# Side-chain substitutions in a nanobody against a streptococcal DUF4176 protein

The target is a DUF4176 domain-containing protein from Streptococcus.

Target sequence: MSETLLPMGTVVKLKDQTELIIIGRGSLVEQNQELVYFEYTSVLVPTGYQQADQLYFFNNSDIREVVFMGYKNDAEIEFESNFYQLVKKAGFKKGVTEL

Starting nanobody binder, numbered sequentially along the chain: QVQLVESGGGLVQAGGSLRLSCAASGRTDWIYAIGWFRQAPGKEREIVGAIYWGSGNTYYADSVRGRVTISRDYAQNTVYLQMNSLKPEDTAVYYCAAVDLLLQGNISYERVYLYWGQGTQVTVSS

Folding the sequences together gives this model.
């Protein structure tokens, strides 16, 4: 479903073949002088996180393939169940990935 | 789902000091950061500084650097703004605000703060 949030640690390939591991969800980013949200914050596989300029932001619509599904516990389920309601209430537009 | 209440405002002489408190309640486990903002009459609201909830790392705006300290009391879910060497231009309504852990961003941007207190007045007389 388009409003399903993938869990932490999920590995995806994007439509441009970039391979990323999800390390965060729900990021507000300035794009074209507007504050927009992205569903996922990630880093390259296998390089990982060394510093902030290595972060990649993307959305469900950018995903070509889920390579590995991350772990879900009760806290992860609670995060997923609240995220889209919060975003809708806050009124931010979804960002567009420049692929 | 986070409630914030400021306290500690009042009248203070120039050169004096004041400590403001921001008490957080409700879903405090989902706080990413607490920020302090102020709005002088006829001016836009501006950030004073912020504290990351988890790490305790702080950010301060240039306009107050060296004169303010933000700290957290972990036991009481309370954040403090200590202001020293107060000037008449520090007169404003001071607000605390929270960034939700579910939707994070650059804590210097006012728009990333989703929960706001009612404000407390600080008046600095000459």
């Amino acid at each position: 479903m388009s409003e399903t949030l993938l869990p932490m640690g999920t590995v995806v390939k994007l439509k441009d073949q970039t391979e990323l591991i999800i390390i965060g969800r729900g990021s507000l980013v300035e794009q074209n002088q507007e504050l927009v949200y992205f569903e996922y914050t990630s880093v390259l596989v296998p390089t990982g996180y060394q510093q902030a300029d290595q972060l990649y932001f993307f959305n469900n619509s950018d995903i070509r393939e889920v390579v590995f599904m991350g772990y879900k516990n009760d806290a992860e389920i609670e995060f997923e169940s609240n995220f889209y309601q919060l975003v809708k209430k806050a009124g931010f537009k979804k960002g567009v990935t420049e692929l | 789902q986070v409630q914030l209440v400021e306290s500690g405002g009042g009248l203070v002489q120039a050169g004096g000091s004041l400590r403001l408190s921001c008490a957080a309640s409700g879903r405090t486990d989902w706080i990413y950061a607490i920020g302090w903002f102020r709005q002088a009459p006829g001016k836009e609201r501006e950030i004073v500084g912020a504290i990351y909830w988890g790490s305790g790392n702080t950010y301060y705006a240039d306009s107050v650097r060296g004169r303010v300290t933000i700290s957290r009391d972990y036991a009481q879910n309370t954040v403090y703004l200590q202001m020293n060497s107060l000037k008449p231009e520090d007169t404003a309504v001071y607000y605390c605000a929270a960034v939700d852990l579910l939707l994070q961003g650059n804590i210097s941007y006012e728009r990333v703060y989703l929960y706001w207190g009612q404000g407390t007045q600080v008046t600095v007389s000459s």

All structures and changes in binding described here are computational predictions, not experimental observations.

## Trial 1. Leu101Val/Tyr109Arg

Both substitutions lie in the binder's CDR3 loop. Leu101 only grazes target Phe79, while Tyr109 hydrogen-bonds to target Glu30 and rests against Leu35. With Leu101Val/Tyr109Arg, the binder is predicted to grip the target better, and this design becomes the running best.

Val101 remains a marginal contact, whereas Arg109 gives up the packing and forms a salt bridge with Glu30. Charge pairing is the likelier source of the gain, although neither substitution is tested alone.

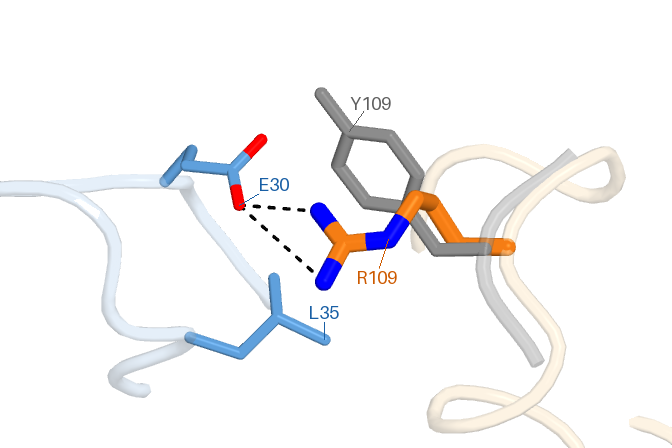
Tyr109Arg, with the old side chain in gray, the new one in orange, and target Glu30 and Leu35 in blue. These views use one predicted model apiece and draw its polar contacts as dashes; the text follows the consensus of the predictions, so the two can differ.

## Trial 2. Leu102Phe/Arg111Leu/Tyr115His

In CDR3, Leu102 lies against the target's helical residues Phe79, Asn82 and Leu86. Binder Arg111 contacts target Leu35, and Tyr115 skims target Leu86. Predicted binding under Leu102Phe/Arg111Leu/Tyr115His is improved, and all three are carried forward.

Phe102 additionally reaches target Phe83, Leu111 stays on Leu35, and His115 has no lasting partner. Nearby, binder Trp30 shifts from target Glu78 to Leu86, Leu103 trades target Gly26 for Tyr37, and binder Asp29 approaches the like-charged Glu78. The larger ring at 102 may cover the hydrophobic surface more fully, but its share of the gain is unresolved.

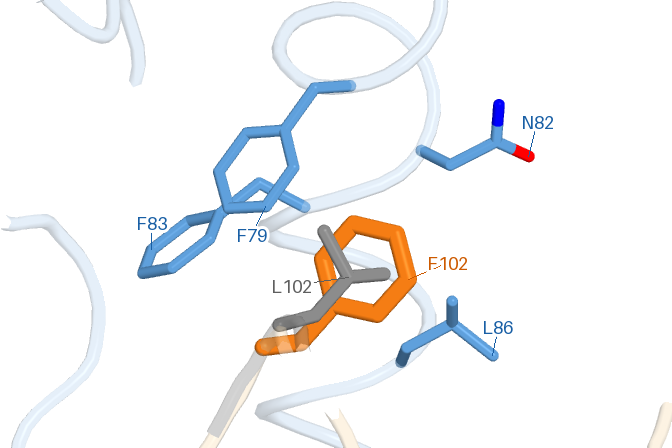
Leu102Phe beside target Phe79, Asn82, Phe83 and Leu86.

## Trial 3. Phe102Val

Binder Phe102, which spans target Phe79, Asn82, Phe83 and Leu86, is replaced by a small, branched residue. The modelled verdict on Phe102Val is worse binding, so phenylalanine stays.

Valine touches the same residues, while binder Trp30 moves from target Asn82 and Leu86 to Glu78 and Phe79. Having the same neighbours need not mean fitting equally well, and valine probably buries less of their surface.

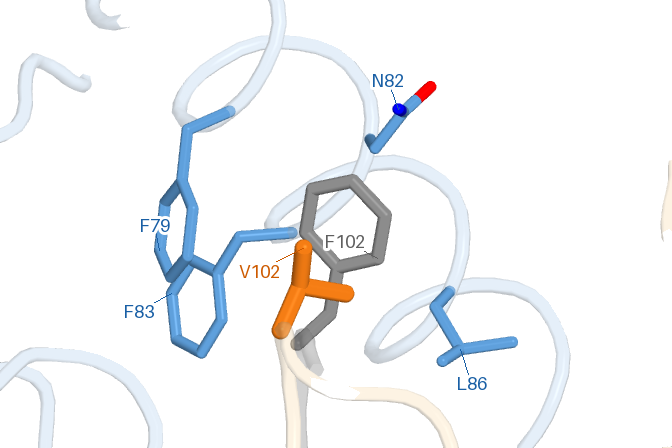
Phe102Val against target Phe79, Asn82, Phe83 and Leu86.

## Trial 4. Gly105His

Gly105 in the binder's CDR3 makes only glancing contact with target Leu28. The computed effect of Gly105His is to weaken binding greatly, and the running best is unchanged.

The variant cannot be placed reliably on the target, so its contacts offer no explanation. Glycine may be needed because space is tight, or because the loop takes a backbone shape that other residues disfavor.

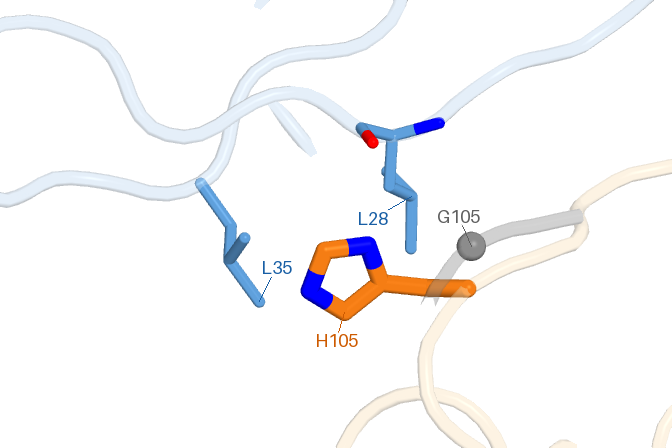
Gly105His near target Leu28 and Leu35.

## Trial 5. Leu103Thr

Leu103 in CDR3 sits among target Leu28, Tyr37, Val87 and Phe92, where strand, helix and loop residues meet. The predicted binding outlook for Leu103Thr is strongly negative, and leucine is retained.

Threonine loses Tyr37 but keeps the other neighbours. It probably underfills this hydrophobic site while bringing a hydroxyl into surroundings poorly suited to one.

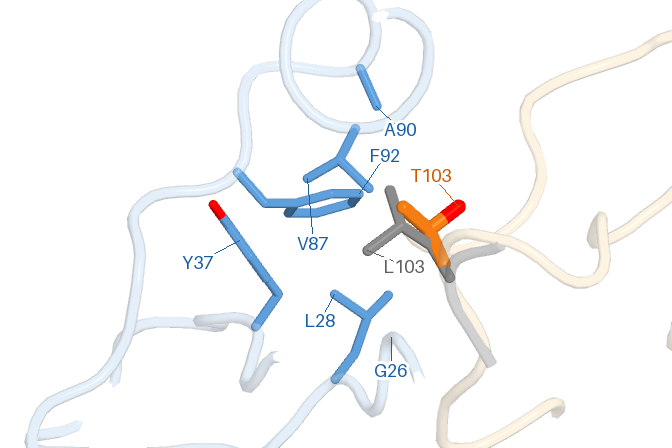
Leu103Thr among target Gly26, Leu28, Tyr37, Val87, Ala90 and Phe92.

## Trial 6. Trp30Ala/Leu103Phe

Trp30 in the binder's CDR1 leans on target Asn82 and Leu86, and Leu103 occupies the hydrophobic site just described. With Trp30Ala/Leu103Phe, the binder is expected to hold the target far less well, and the pair is dropped.

No dependable bound arrangement emerges. Phenylalanine may crowd the leucine site, or removing the tryptophan ring may cost useful packing, and the trial cannot separate these effects.

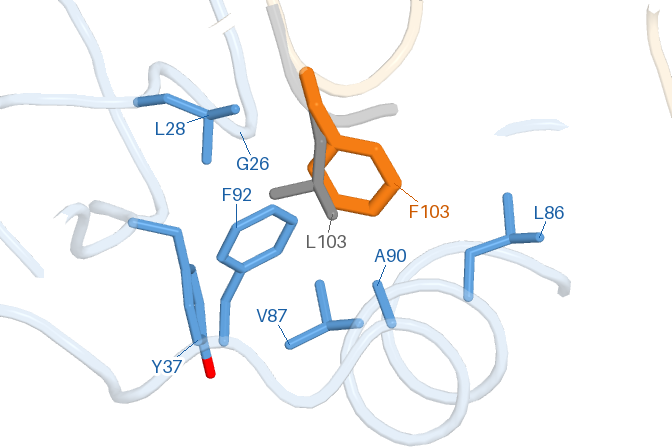
Leu103Phe with surrounding target residues, including Leu28, Tyr37, Val87 and Phe92.

## Trial 7. Arg27Asn/Phe102Tyr/Arg109Lys

Binder Arg27, in CDR1, and Arg109 form salt bridges with target Glu78 and Glu30 respectively, while Phe102 covers the helical patch around target Phe83. Modelled binding under Arg27Asn/Phe102Tyr/Arg109Lys is severely impaired, and none of the substitutions is kept.

Neither Asn27 nor Lys109 holds a stable contact, even though lysine preserves the charge. Tyr102 retains the ring's packing and adds a hydrogen bond to target Asn82. The lost salt bridges, the added hydroxyl or both could be responsible.

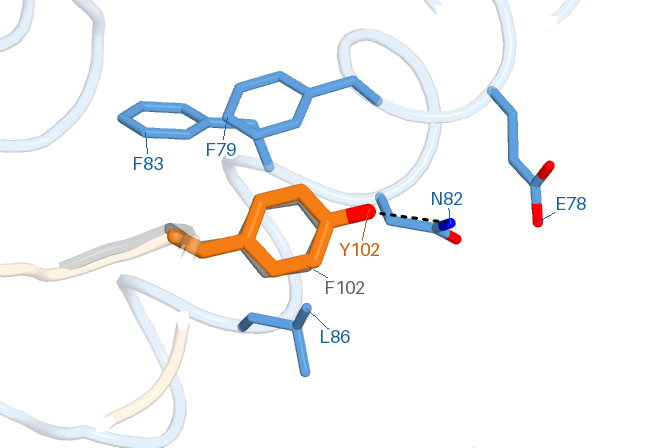
Phe102Tyr beside target Glu78, Phe79, Asn82, Phe83 and Leu86.

## Trial 8. Trp30Tyr/Val101Phe/Phe102Pro

These binder positions all face the target's helical patch: Trp30 meets Asn82 and Leu86, Val101 now rests on Phe79, and Phe102 touches all of these and Phe83. The prediction for Trp30Tyr/Val101Phe/Phe102Pro is worse binding, so the running best stands.

Tyr30 and Phe101 both settle on target Phe79, and Pro102 no longer reaches Asn82. Aromatic rings at neighbouring positions apparently do not make up for the packing lost at 30 and 102.

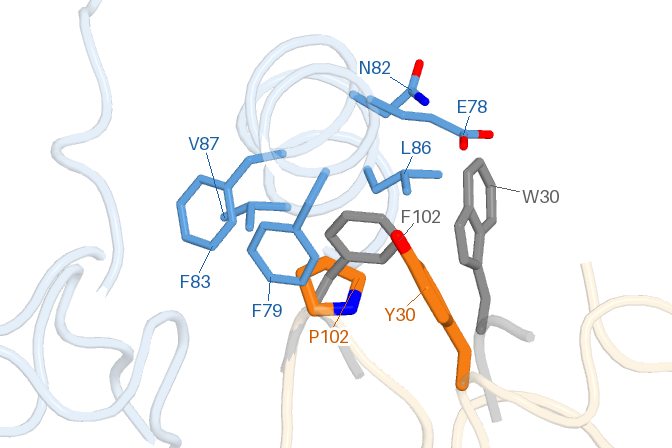
Phe102Pro and Trp30Tyr with target Glu78, Phe79, Asn82, Phe83, Leu86 and Val87.

## Trial 9. Gln104Glu/Arg109Tyr

The backbone of Gln104 in CDR3 hydrogen-bonds to the target's strand backbone at Gly26 and Leu28, and binder Arg109 pairs with target Glu30. What Gln104Glu/Arg109Tyr does to predicted binding is weaken it, and the pair is set aside.

Glu104 keeps the backbone pairing, while Tyr109 returns to target Leu35 and the salt bridge disappears. Losing that bridge is a plausible cause, consistent with trial 1, though the negative charge at 104 may also contribute.

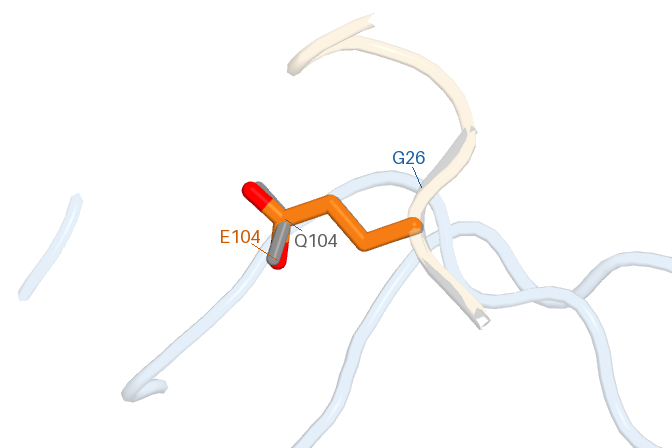
Gln104Glu next to target Gly26.

## Trial 10. Arg27Glu/Gly105Phe/Leu111Glu

Binder Arg27 pairs with target Glu78, Gly105 brushes target Leu28, and Leu111 lies on target Leu35. For Arg27Glu/Gly105Phe/Leu111Glu, the computed binding outlook is very unfavorable, and the variant is discarded.

The complex is too uncertain for contacts to be assigned. Each change is a possible liability: Glu27 could repel Glu78, Glu111 puts charge beside a hydrophobic partner, and Phe105 adds bulk where histidine was poorly tolerated.

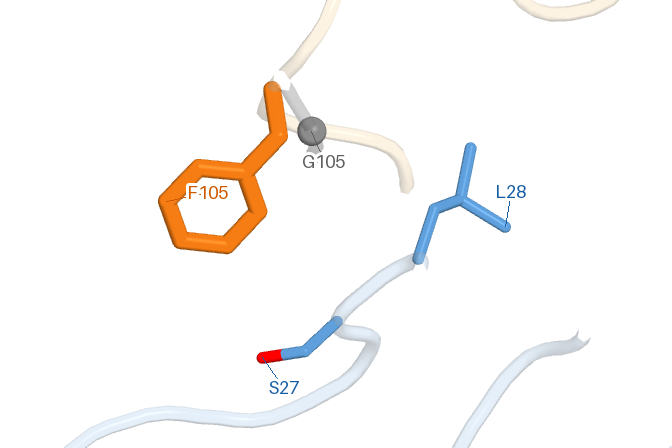
Gly105Phe near target Ser27 and Leu28.

## Trial 11. Phe102Tyr

Here the only change is a hydroxyl added to binder Phe102, whose ring contacts target Phe79, Asn82, Phe83 and Leu86. With Phe102Tyr, the binder is predicted to grip the target much worse, and phenylalanine remains.

Tyrosine has the same packing partners but lacks the hydrogen bond seen in trial 7, and binder Trp30 loses touch with target Asn82. The hydroxyl may be costly to bury or awkward to fit. This substitution alone could therefore account for much of the loss in trial 7.

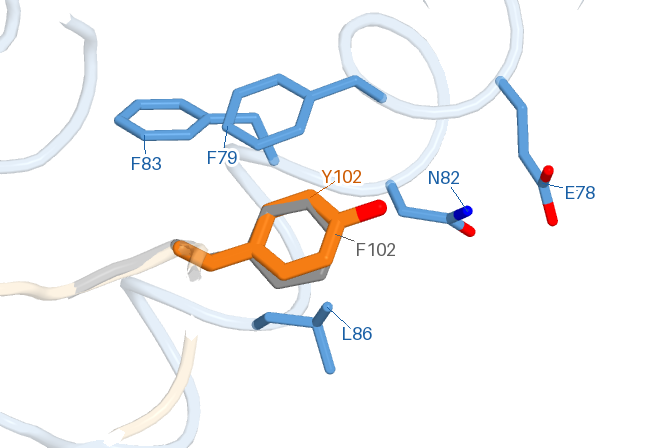
Phe102Tyr among target Glu78, Phe79, Asn82, Phe83 and Leu86.

## Trial 12. Phe102Leu/Leu111His

Binder Phe102, on the helical patch, reverts to leucine, and Leu111, on target Leu35, becomes histidine. Computed binding under Phe102Leu/Leu111His is impaired, leaving the running best in place.

Leu102 falls short of target Phe83, His111 only skims target Leu35 and Phe92, and the neighbouring shifts of trial 2 are reversed. This supports a role for the ring at 102, although looser packing at 111 may share the blame.

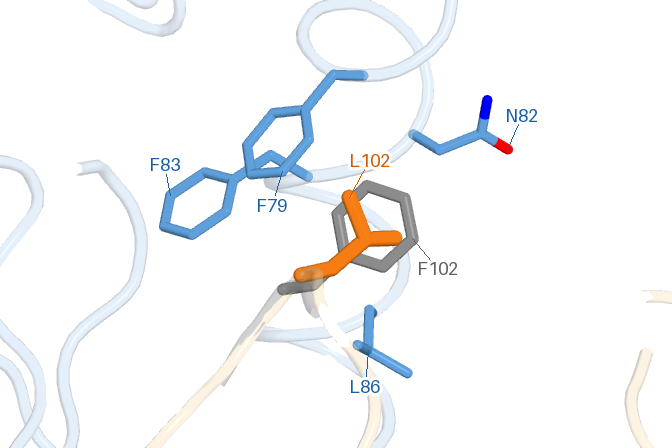
Phe102Leu against target Phe79, Asn82, Phe83 and Leu86.

## Trial 13. Arg27Asn/Phe102Thr/Leu103Val

Binder Arg27 bridges to target Glu78, while Phe102 and Leu103 fill the hydrophobic sites around target Phe83 and Val87. The modelled verdict on Arg27Asn/Phe102Thr/Leu103Val is far worse binding, and nothing is carried forward.

No trustworthy placement is found, so contacts cannot explain the result. Shrinking adjacent hydrophobic side chains while removing a charge partner plausibly leaves too little to anchor the binder.

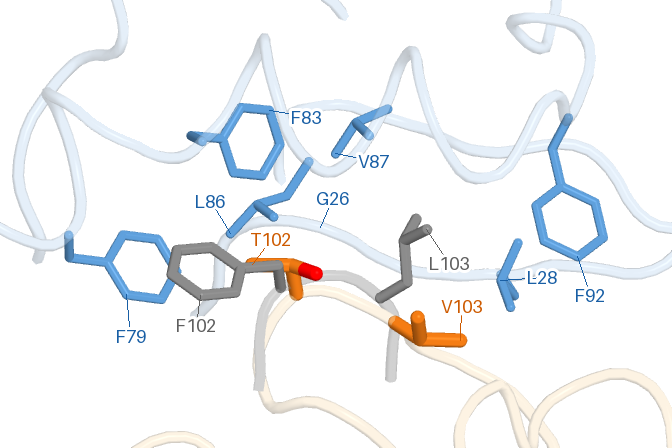
Phe102Thr and Leu103Val laid onto the earlier design's pose, with target residues including Leu28, Phe79, Phe83 and Val87.

## Trial 14. Val101Tyr/Phe102Trp/Gln104Ser

Binder Val101 touches target Phe79, Phe102 lies alongside it on the helical patch, and Gln104 pairs with the target strand. The expected effect of Val101Tyr/Phe102Trp/Gln104Ser is to weaken binding sharply, and the variant is rejected.

Tyr101 makes no persistent contact, Trp102 loses target Asn82, and Ser104 preserves the backbone hydrogen bonds. The larger aromatics may fit the patch poorly, though a cost from shortening residue 104 cannot be excluded.

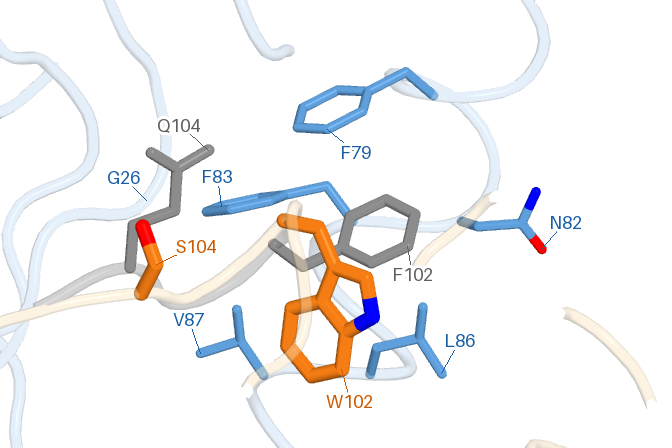
Phe102Trp and Gln104Ser with target Gly26, Phe79, Asn82, Phe83, Leu86 and Val87.

## Trial 15. Arg27Lys/Leu114Trp

Binder Arg27 forms its salt bridge with target Glu78, and Leu114, late in CDR3, rests against target Phe92. The predicted binding outlook for Arg27Lys/Leu114Trp is strongly negative, so both existing residues stay.

Lys27 scarcely reaches Glu78, and Trp114 lies on target Leu86 and Ala90 instead of Phe92. Positive charge alone seems insufficient to hold the bridge, but the bulky tryptophan could equally explain the loss in predicted binding.

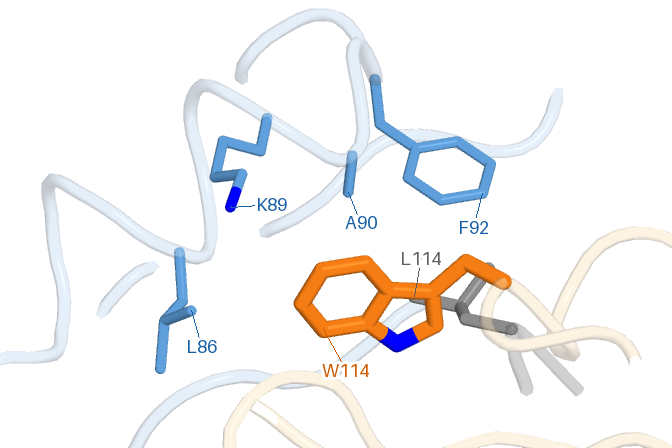
Leu114Trp beside target Leu86, Lys89, Ala90 and Phe92.

## Trial 16. Gln104Lys

Binder Gln104 engages target Gly26 and Leu28 through backbone hydrogen bonds. With Gln104Lys, the binder is modelled to grip the target better, and this design becomes the running best.

Lys104 keeps that pairing and adds side-chain hydrogen bonds to the backbone of target Arg25 and Gly26. As the sole substitution, it can be credited with the gain, probably because its long side chain brings a charged donor within reach of backbone carbonyls. Glutamate lacks such a donor, and serine lacks the reach.

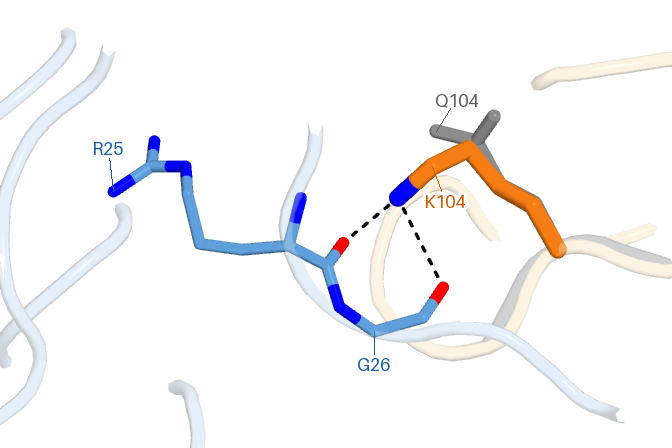
Gln104Lys next to target Arg25 and Gly26.

## Trial 17. Phe102Met/Leu114Val

Binder Phe102 covers the helical patch and Leu114 contacts target Phe92, and both replacements are hydrophobic. Predicted binding under Phe102Met/Leu114Val is greatly impaired, and neither is adopted.

Met102 keeps the ring's neighbours, but binder Val101 loses target Phe79 and Trp30 slides off target Leu86. Val114 only grazes target Leu86, Ala90 and Phe92. Shape and reach appear to matter in addition to hydrophobicity, at one or both positions.

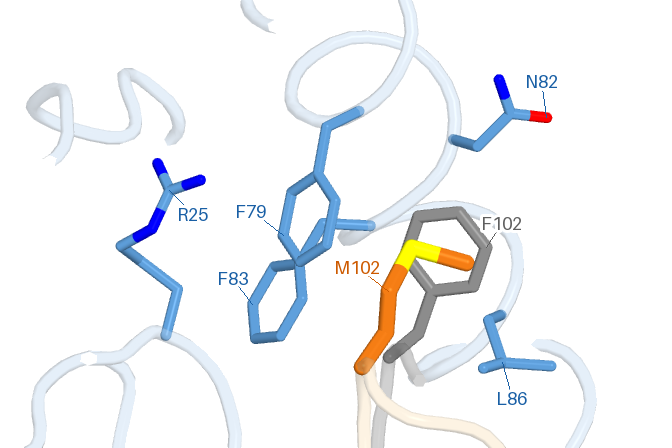
Phe102Met among target Arg25, Phe79, Asn82, Phe83 and Leu86.

## Trial 18. Val101Pro/Phe102Pro/Lys104Gln

Binder Val101 and Phe102 sit on the helical patch, while the Lys104 side chain bonds to the backbone of target Arg25 and Gly26. The computed verdict on Val101Pro/Phe102Pro/Lys104Gln is much worse binding, and the running best holds.

Pro101 stays on target Phe79, but Pro102 leaves Phe79 and Asn82 and gains target Val87, which binder Leu103 loses. Gln104 retains only the backbone pairing. Consecutive prolines may distort the loop, compounding the removal of lysine.

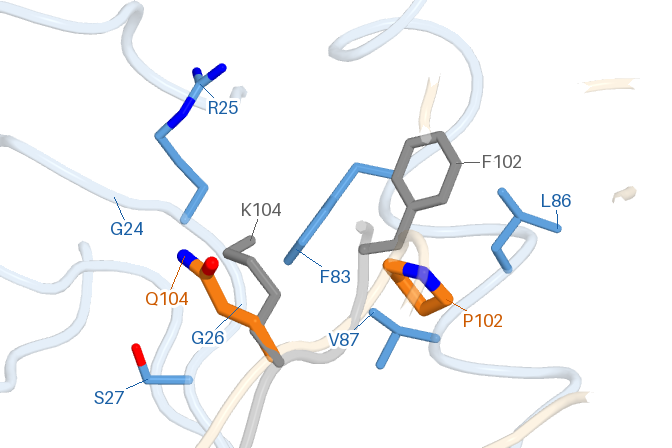
Phe102Pro and Lys104Gln with target residues including Arg25, Gly26, Phe83, Leu86 and Val87.

## Trial 19. Phe102Tyr/Gly105Gln/Leu114Asp

Binder Phe102 lies on the helical patch, Gly105 lightly touches target Leu28, and Leu114 meets target Phe92. What Phe102Tyr/Gly105Gln/Leu114Asp does to modelled binding is weaken it severely, and the variant is not kept.

Its position on the target is uncertain, leaving no contacts to interpret. Tyrosine at 102 and a side chain at 105 were each unfavorable alone, and aspartate probably suits Phe92 poorly.

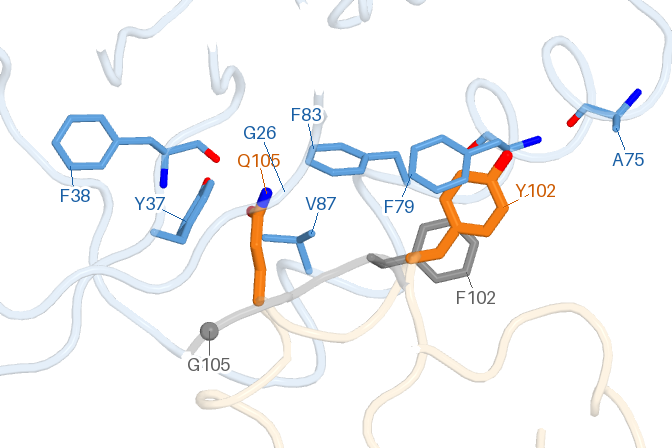
Phe102Tyr and Gly105Gln laid onto the earlier design's pose, with target residues including Gly26, Tyr37, Phe79, Phe83 and Val87.

## The final design and what the predictions favor

The overall best is the design from trial 16, carrying Leu101Val/Leu102Phe/Gln104Lys/Tyr109Arg/Arg111Leu/Tyr115His. It is predicted to bind far better than the starting nanobody, with moderate confidence in the modelled interface.

Final sequence: QVQLVESGGGLVQAGGSLRLSCAASGRTDWIYAIGWFRQAPGKEREIVGAIYWGSGNTYYADSVRGRVTISRDYAQNTVYLQMNSLKPEDTAVYYCAAVDVFLKGNISRELVYLHWGQGTQVTVSS

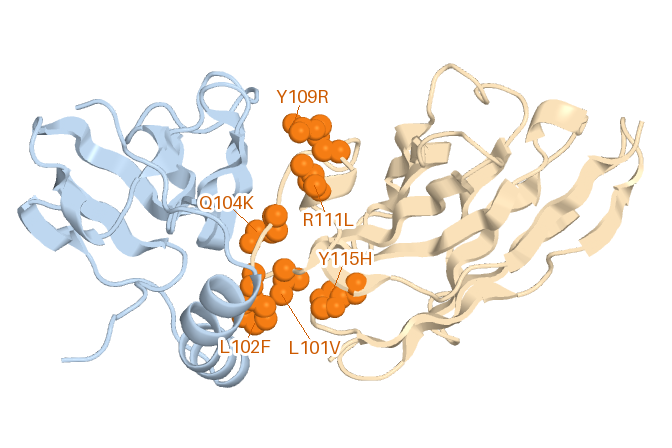
The final complex, with the target in pale blue, the binder in pale orange and side chains that differ from the start as orange spheres.

The predictions favor an interface centred on binder residues 102 to 105. Phenylalanine at 102 covers target Phe79, Asn82, Phe83 and Leu86, and leucine at 103 fits among target Leu28, Tyr37, Val87 and Phe92. Residue 104 pairs its backbone with the target strand, where lysine adds hydrogen bonds of its own, and 105 is best left as glycine. Each of these preferences has support from a single substitution.

Around this core, the predictions favor arginines at binder positions 27 and 109, facing target Glu78 and Glu30, and leucines at 111 and 114, facing target Leu35 and Phe92. Binder Trp30 and Val101 extend the packing on the helical patch. These preferences are less certain because they come only from combined substitutions.

The changes to avoid are a hydroxyl or a smaller side chain at 102, a short polar residue at 103, and bulk at 105. More tentatively, the predictions also disfavor tryptophan at 102, lysine in place of either salt-bridging arginine, and acidic residues against the target's hydrophobic surfaces.